# Binder variants against a Marinomonas DUF4402 protein

The target is a DUF4402 domain-containing protein from Marinomonas.

Target sequence: MNMPYLKSIFCATLLSSIAEVKGEIIELSPLTFGSVVIAENNTQEHVTLTYAGNVIRSNGIYIVTPPTVGQFLLTNYPSNQQVFISGRSIQARSNSDIYSVDQFTLTDVDVPSVLTTDNSGSATLFVGGTLETSGSGVNSYVNTQYRISYQISVNY

Starting minibinder: STAEFDPDFTPLDLKNLGITKADFEEEIARFKREVAKLEDPTEDELVELGIQVMLSDKENPAIAELSDKASDEDLEMAAKMMVEELQ

Computed backbone of the complex, before any changes:
């Protein structure tokens, strides 16, 4: 039996160990809707924050503390690469379900559709959204903090 | 790659205070008239004035009940909203 066969087997075993590192999404600043006064909820009311930082509200909502865009670092991507961004809300589970029958909906996660990474494989992503009331007219929201999860996906 | 995040949000619902949007808009108008009497007020002075305008209104039954119904936090948040309406 030739000794070359054993050396070939040993070399093939070493090739299986390389781990691949994928690009990351790192939160630098949270998306916030701050604090608002709900003046009426007989029909659906809303606050929209664009990823550019523009705020739009319906007449039934007043803003006390302004909403802020989420800011994210995309890092460890290929350099000078177009990456495609999507966002969606995950089913709302507000922390208030023990105090209120009404829930909020995050109906839009506002993101640019595409970014191009820099020479280091990084880009800055700004995230807005639209927060909607139920429009129930008969229920109310408890004066407490509400949370609604959302998801960011980056593909290339 | 994919990641999940939670926005923070805190509402004050006027329905919990037993007042309507129209009730509150009338209080904003009263507040604006009282602000016009002040000379160069600070933001803290404006917030306190907003609280006092609401607590002093005896003519609107829904507003008159706020001293019994509303927490200090609720009154402060409502007053801060009135200050934002000056802009």
């Amino acid at each position: 039996m030739n000794m070359p066969y054993l050396k070939s087997i040993f070399c093939a075993t070493l090739l299986s160990s390389i781990a691949e590192v994928k690009g990351e999404i790192i939160e630098l600043s949270p998306l916030t809707f701050g604090s608002v006064v709900i003046a009426e909820n007989n029909t659906q009311e809303h606050v929209t924050l664009t990823y550019a930082g523009n705020v739009i509200r319906s007449n039934g909502i007043y803003i006390v503390t302004p909403p802020t865009v989420g800011q994210f670092l995309l890092t460890n991507y290929p350099s000078n690469q177009q990456v495609f961004i999507s966002g969606r809300s995950i089913q709302a589970r507000s922390n208030s379900d023990i105090y209120s029958v009404d829930q909020f909906t995050l109906t839009d996660v506002d993101v640019p559709s595409v970014l191009t990474t820099d020479n280091s494989g990084s880009a800055t992503l700004f995230v807005g959204g639209t927060l909607e009331t139920s429009g129930s007219g008969v229920n109310s929201y408890v004066n407490t903090q509400y949370r609604i999860s959302y998801q960011i996906s980056v593909n290339y | 790659s994919t990641a999940e995040f939670d926005p923070d949000f805190t509402p004050l619902d006027l329905k919990n205070l037993g007042i309507t949007k129209a009730d509150f808009e009338e209080e904003i108008a009263r507040f604006k008239r009282e602000v016009a009497k002040l000379e160069d007020p600070t933001e803290d002075e404006l917030v306190e004035l907003g609280i006092q305008v609401m607590l002093s209104d005896k003519e609107n039954p829904a507003i008159a009940e706020l001293s019994d119904k509303a927490s200090d936090e609720d009154l402060e948040m409502a007053a801060k909203m009135m200050v934002e309406e000056l802009q």

All structures and binding outcomes here are computer predictions rather than measurements.

## The second strand and the loop beyond it

Binder D13 rests against target I38, S140 and Y141 and hydrogen-bonds to the Y141 backbone. If D13Y were made, would predicted binding suffer?

Result: Yes, severely, so the starting design remains the incumbent, the best so far. The variant cannot be placed reliably on the target. Tyrosine may be too bulky where the short aspartate meets the target loop.

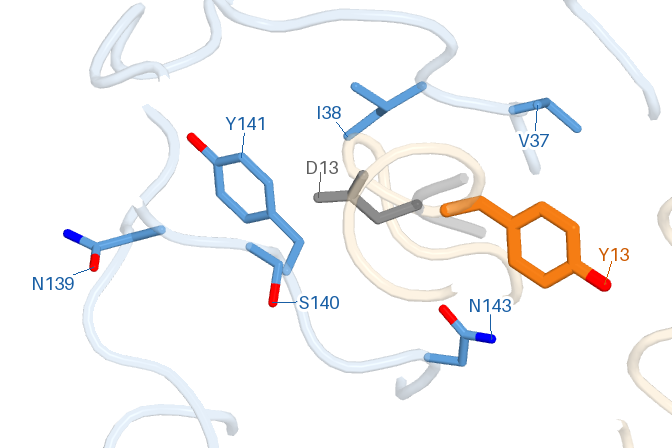
D13Y overlaid on the earlier pose near target I38, S140 and Y141, with the old side chain gray, the new one orange and target residues blue. In every panel, a dashed line is a polar contact in that particular model; the discussion ignores those that don't recur across predictions.

Binder L12 pairs its backbone with target V36 and I38 and touches V37. L12F: keep or toss?

Result: Either, as predicted binding is about level; the incumbent stays. Phenylalanine retains those contacts and reaches target N143, but binder P11 and M77 lose some packing, perhaps offsetting the gain.

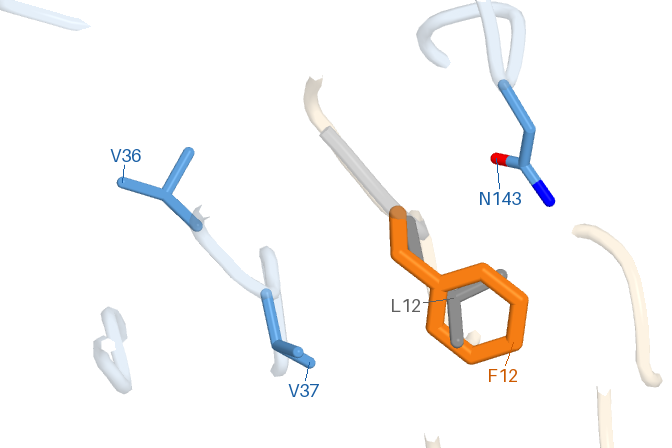
L12F beside target V36, V37 and N143.

Binder L14, in the loop, touches target V37 and A39 and pairs its backbone with I38. Could you say whether L14V is favourable?

Result: No, it is predicted to be unfavourable. Valine keeps the backbone bond and target A39 but trades V37 for I38. Leucine's longer reach probably suits this patch better.

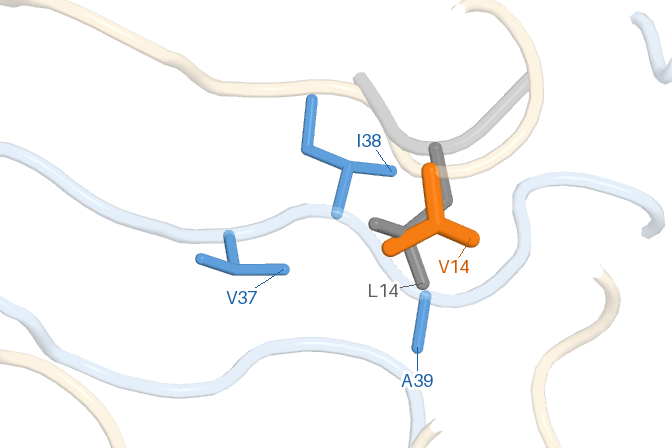
L14V beside target V37, I38 and A39.

## The two strands and their surroundings

Binder F9, on the second strand, sits among target F33, V36, F104 and L131 and pairs its backbone with Y146. Consider F9R. Does it raise, lower or preserve predicted binding?

Result: It preserves it, and the incumbent stays. Arginine leaves the hydrophobic pocket and only grazes target N143, while binder T10 loses its backbone bonds. The contacts do not explain why this costs so little.

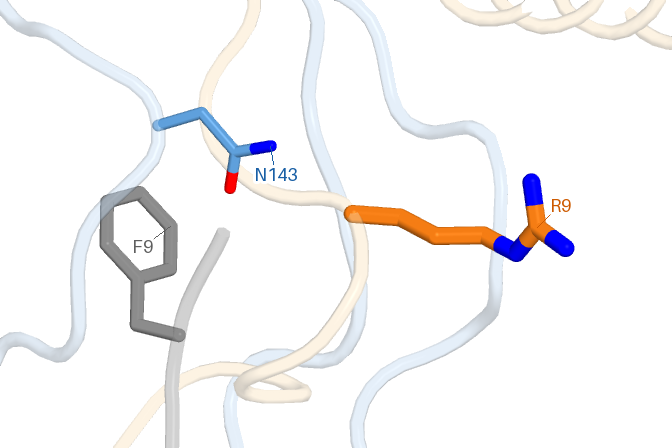
F9R near target N143, with the old binder overlaid on the new pose.

Binder F5, on the first strand, lies against target E27, F72, Y150 and I152, with a backbone bond to Y150. Compared with the incumbent, does F5Y improve predicted binding?

Result: No, it is on a par and is not adopted. Tyrosine makes the same contacts, suggesting that its hydroxyl adds little.

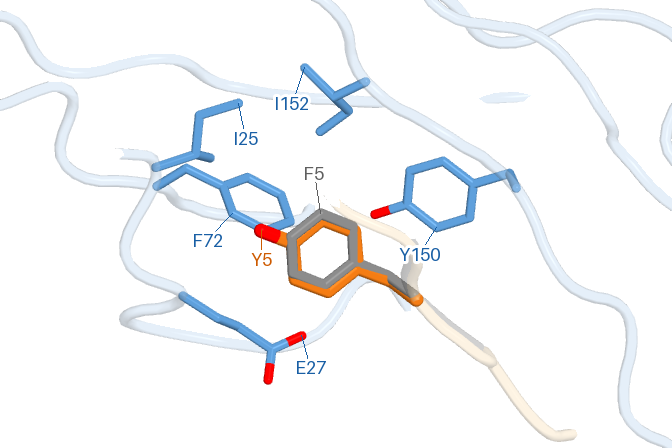
F5Y among target E27, F72, Y150 and I152.

Binder F9 still occupies the pocket of target F33, V36, F104 and L131. If F9V were made, would binding suffer?

Result: No, predicted binding improves greatly, and this variant becomes the incumbent. Valine keeps the pocket contacts and the bond to target Y146, while binder P7 gains a backbone bond to target I148. A smaller hydrophobic group probably lets the neighbouring backbone settle more closely.

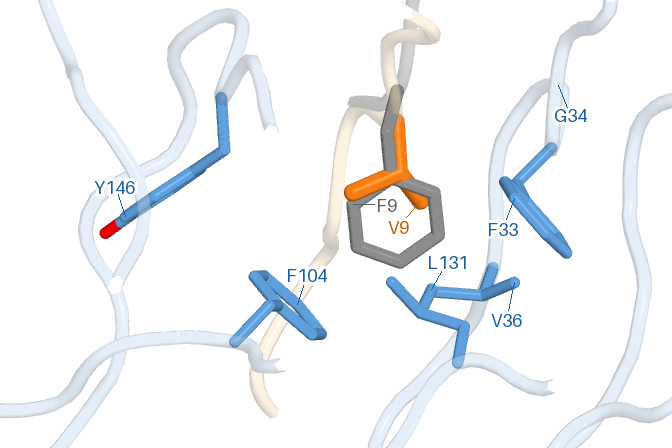
F9V among target F33, V36, F104 and L131.

Binder D13 touches target I38, S140 and Y141, bonding to the Y141 backbone. D13L: keep or toss?

Result: Toss; predicted binding falls sharply. Leucine touches target I38 and N139 but loses the Y141 bond, and bonds from binder N16 to target S140 and binder D74 to target N143 also vanish. With tyrosine failing too, this loop appears to need a small, polar hydrogen-bond acceptor.

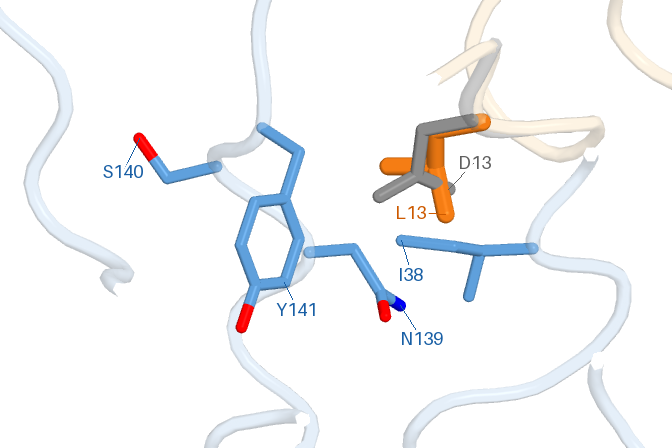
D13L beside target I38, N139, S140 and Y141.

Binder V47, in the second helix, has no lasting contact with the target. Is V47I a favourable change?

Result: It is predicted to be neutral and is not adopted. Isoleucine also stays off the interface, which likely explains the tie.

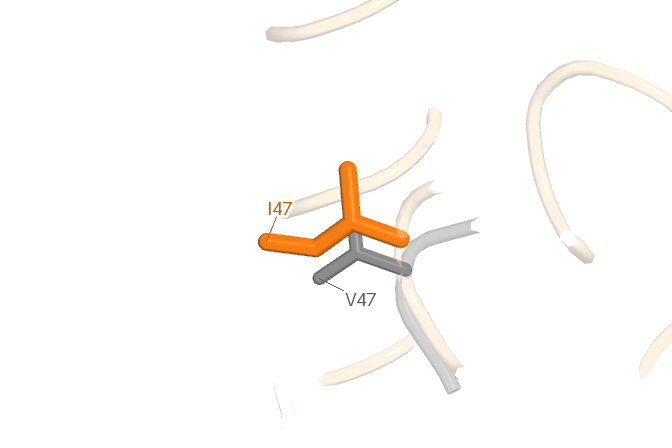
V47I, with no target residue near enough to draw.

Binder P7, between the strands, touches target L31, F33, I148 and Y150, with a backbone bond to I148. Consider P7Q. Does it raise, lower or preserve binding?

Result: Modelled binding is preserved, and proline stays. Glutamine keeps all these contacts, so the proline ring seems dispensable.

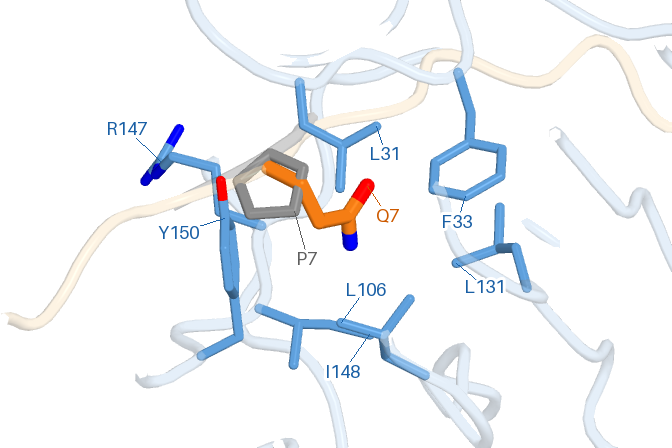
P7Q among target L31, F33, I148 and Y150.

Binder V9 nestles among target F33, V36, F104 and L131. Does the V9D variant bind better than the incumbent?

Result: No, predicted binding declines steeply. The binder takes a different pose, with aspartate touching target R147 and hydrogen-bonding to S149. Burying a charge in the pocket is probably too costly. Arginine also leaves the pocket, but its tie is with phenylalanine, a much lower bar than valine.

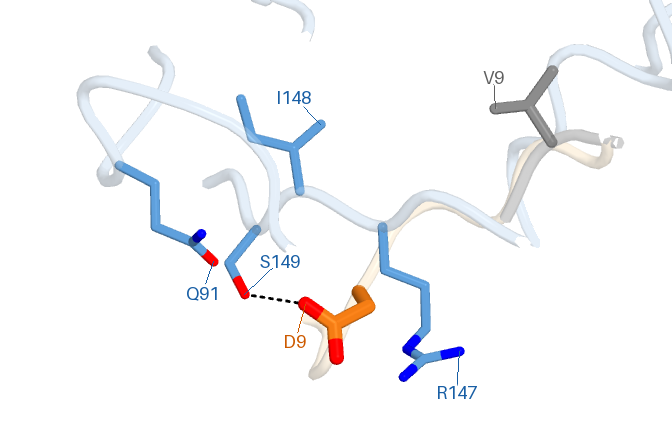
V9D near target R147 and S149, with the old binder overlaid on the new pose.

Binder E4, on the first strand, leans on target I90 and Q151. If E4N were made, would binding suffer?

Result: No, it is expected to hold steady, and the incumbent stays. Asparagine keeps both contacts and adds a hydrogen bond to target Q151, while binder T2 loses its bond to target S153. These effects may cancel.

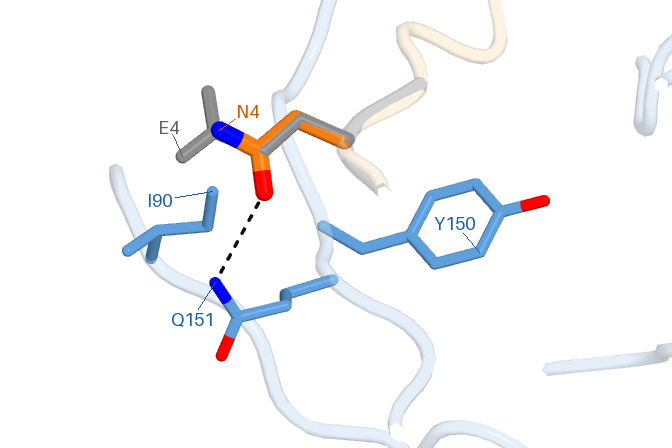
E4N beside target I90, Y150 and Q151.

With valine now at position 9, binder L12 still touches target V37 and pairs with V36 and I38. L12F in this background: keep or toss?

Result: Toss; predicted binding worsens. The local contacts persist, but binder D74 loses its hydrogen bond to target N143. The same change is neutral in the starting design, so the incumbent's fit may leave less room for a ring.

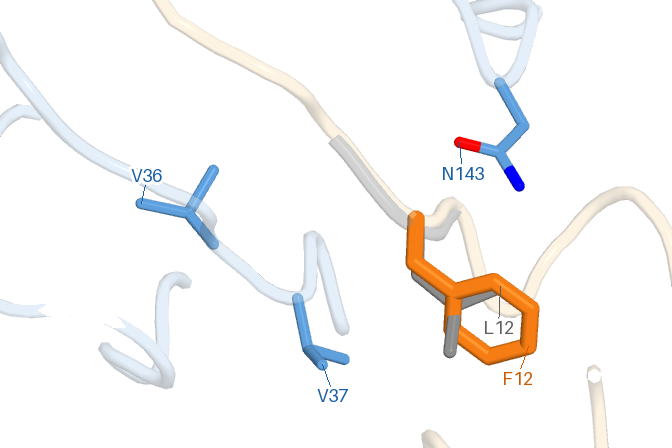
L12F near target V36, V37 and N143.

## The helical face and the first strand

Binder M81, in the fourth helix, presses against target V37, Y62 and V64. Could you say whether M81A is favourable?

Result: Yes, predicted binding improves greatly, and F9V + M81A becomes the incumbent. Alanine touches only target V37, while binder E84 gains contact with target I63 and P66. Removing bulk plausibly lets the helix lie closer to the target.

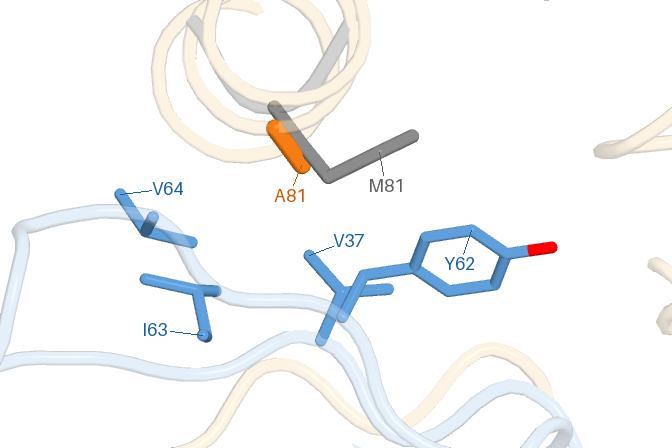
M81A facing target V37, Y62, I63 and V64.

On the first strand, binder F5 contacts target E27, F72, Y150 and I152. Consider F5H. Does it raise, lower or preserve binding?

Result: Computed binding is preserved, and phenylalanine stays. Histidine gives up target I152 but hydrogen-bonds to E27, and binder S1 loses its bond to target Y77. The new polar contact may balance the losses.

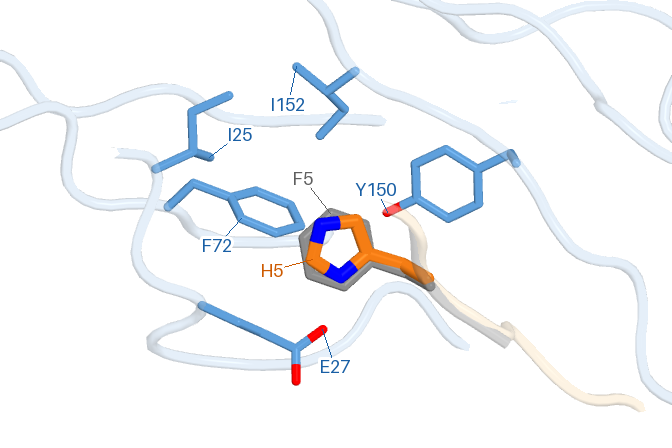
F5H among target E27, F72, Y150 and I152.

Binder S1 touches target I25 and hydrogen-bonds to G23, Y77 and V154. Compared with the incumbent, does S1T improve binding?

Result: No, predicted binding is on a par, and serine stays. Threonine keeps every bond, probably helped by its similar hydroxyl, and its extra packing against target G23 and E24 brings no clear benefit.

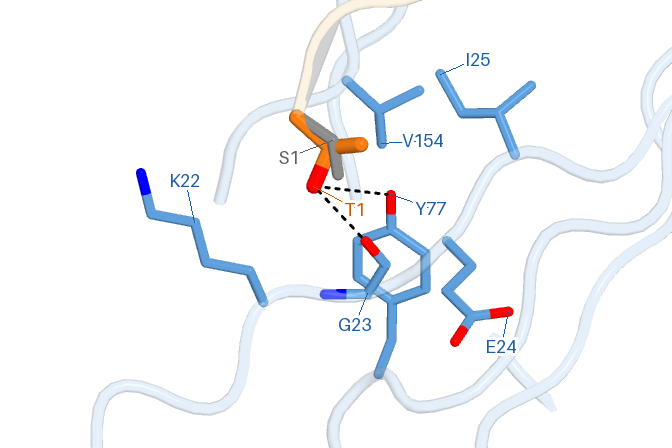
S1T beside target G23, E24, I25, Y77 and V154.

Binder F24, in the first helix, rests on target V37 and Y62. If F24Y were made, would binding suffer?

Result: No, it is predicted to hold steady, and the incumbent stays. Tyrosine touches the same pair, so the shared ring likely does the work.

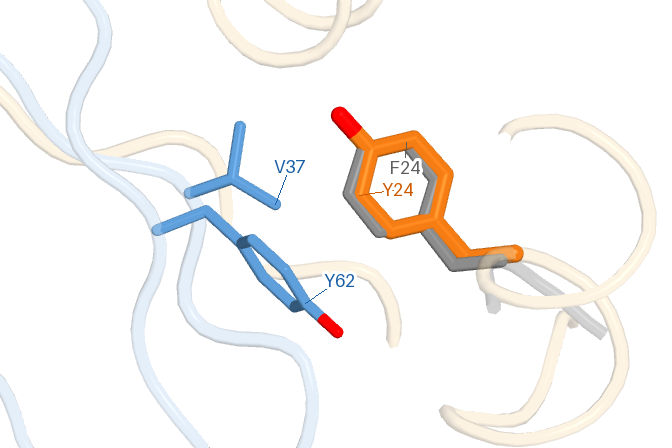
F24Y against target V37 and Y62.

Binder A3, on the first strand, touches target I25 and pairs its backbone with I152. A3L: keep or toss?

Result: Either, since predicted binding is essentially unaffected; alanine stays. Leucine finds no new partner, suggesting that backbone pairing matters more here than side-chain size.

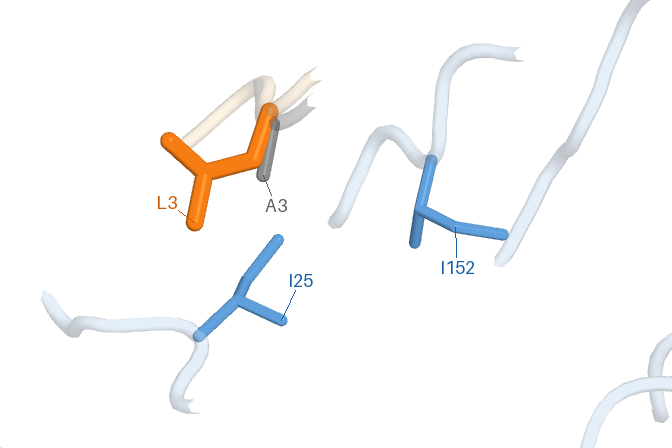
A3L beside target I25 and I152.

## The whole interface

The best design is F9V + M81A, predicted to bind far better than the start.

Final sequence: STAEFDPDVTPLDLKNLGITKADFEEEIARFKREVAKLEDPTEDELVELGIQVMLSDKENPAIAELSDKASDEDLEMAAKAMVEELQ

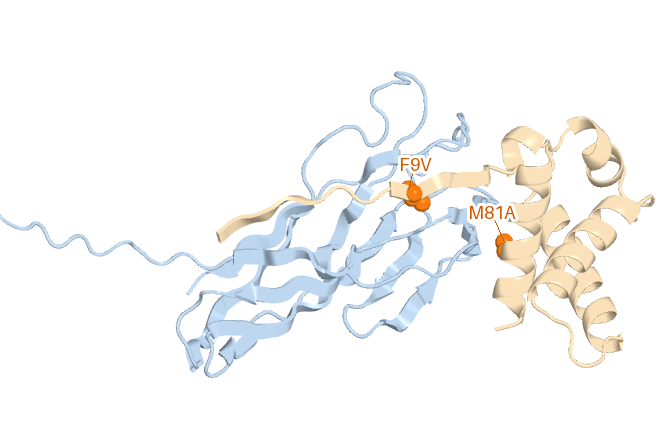
The final complex, with the target pale blue, the binder pale orange and the side chains changed by F9V + M81A as orange spheres.

The predictions favor a binder whose strands pair with the target backbone along Y146 to V154 and G34 to I38. At binder position 9, they favor compact, hydrophobic valine for the pocket of target F33, V36, F104 and L131, ahead of a large ring or a charge. Binder position 13 does best with aspartate bonding to the target Y141 backbone, and bulky or greasy replacements are best avoided. Leucine suits binder positions 12 and 14, where phenylalanine and valine, respectively, can weaken predicted binding.

On the helical face, the predictions favor small alanine over methionine at binder position 81, opposite target V37. Binder position 5 accepts each aromatic ring tried, and positions 1, 3, 4, 7, 24 and 47 tolerate the changes tested without a predicted gain.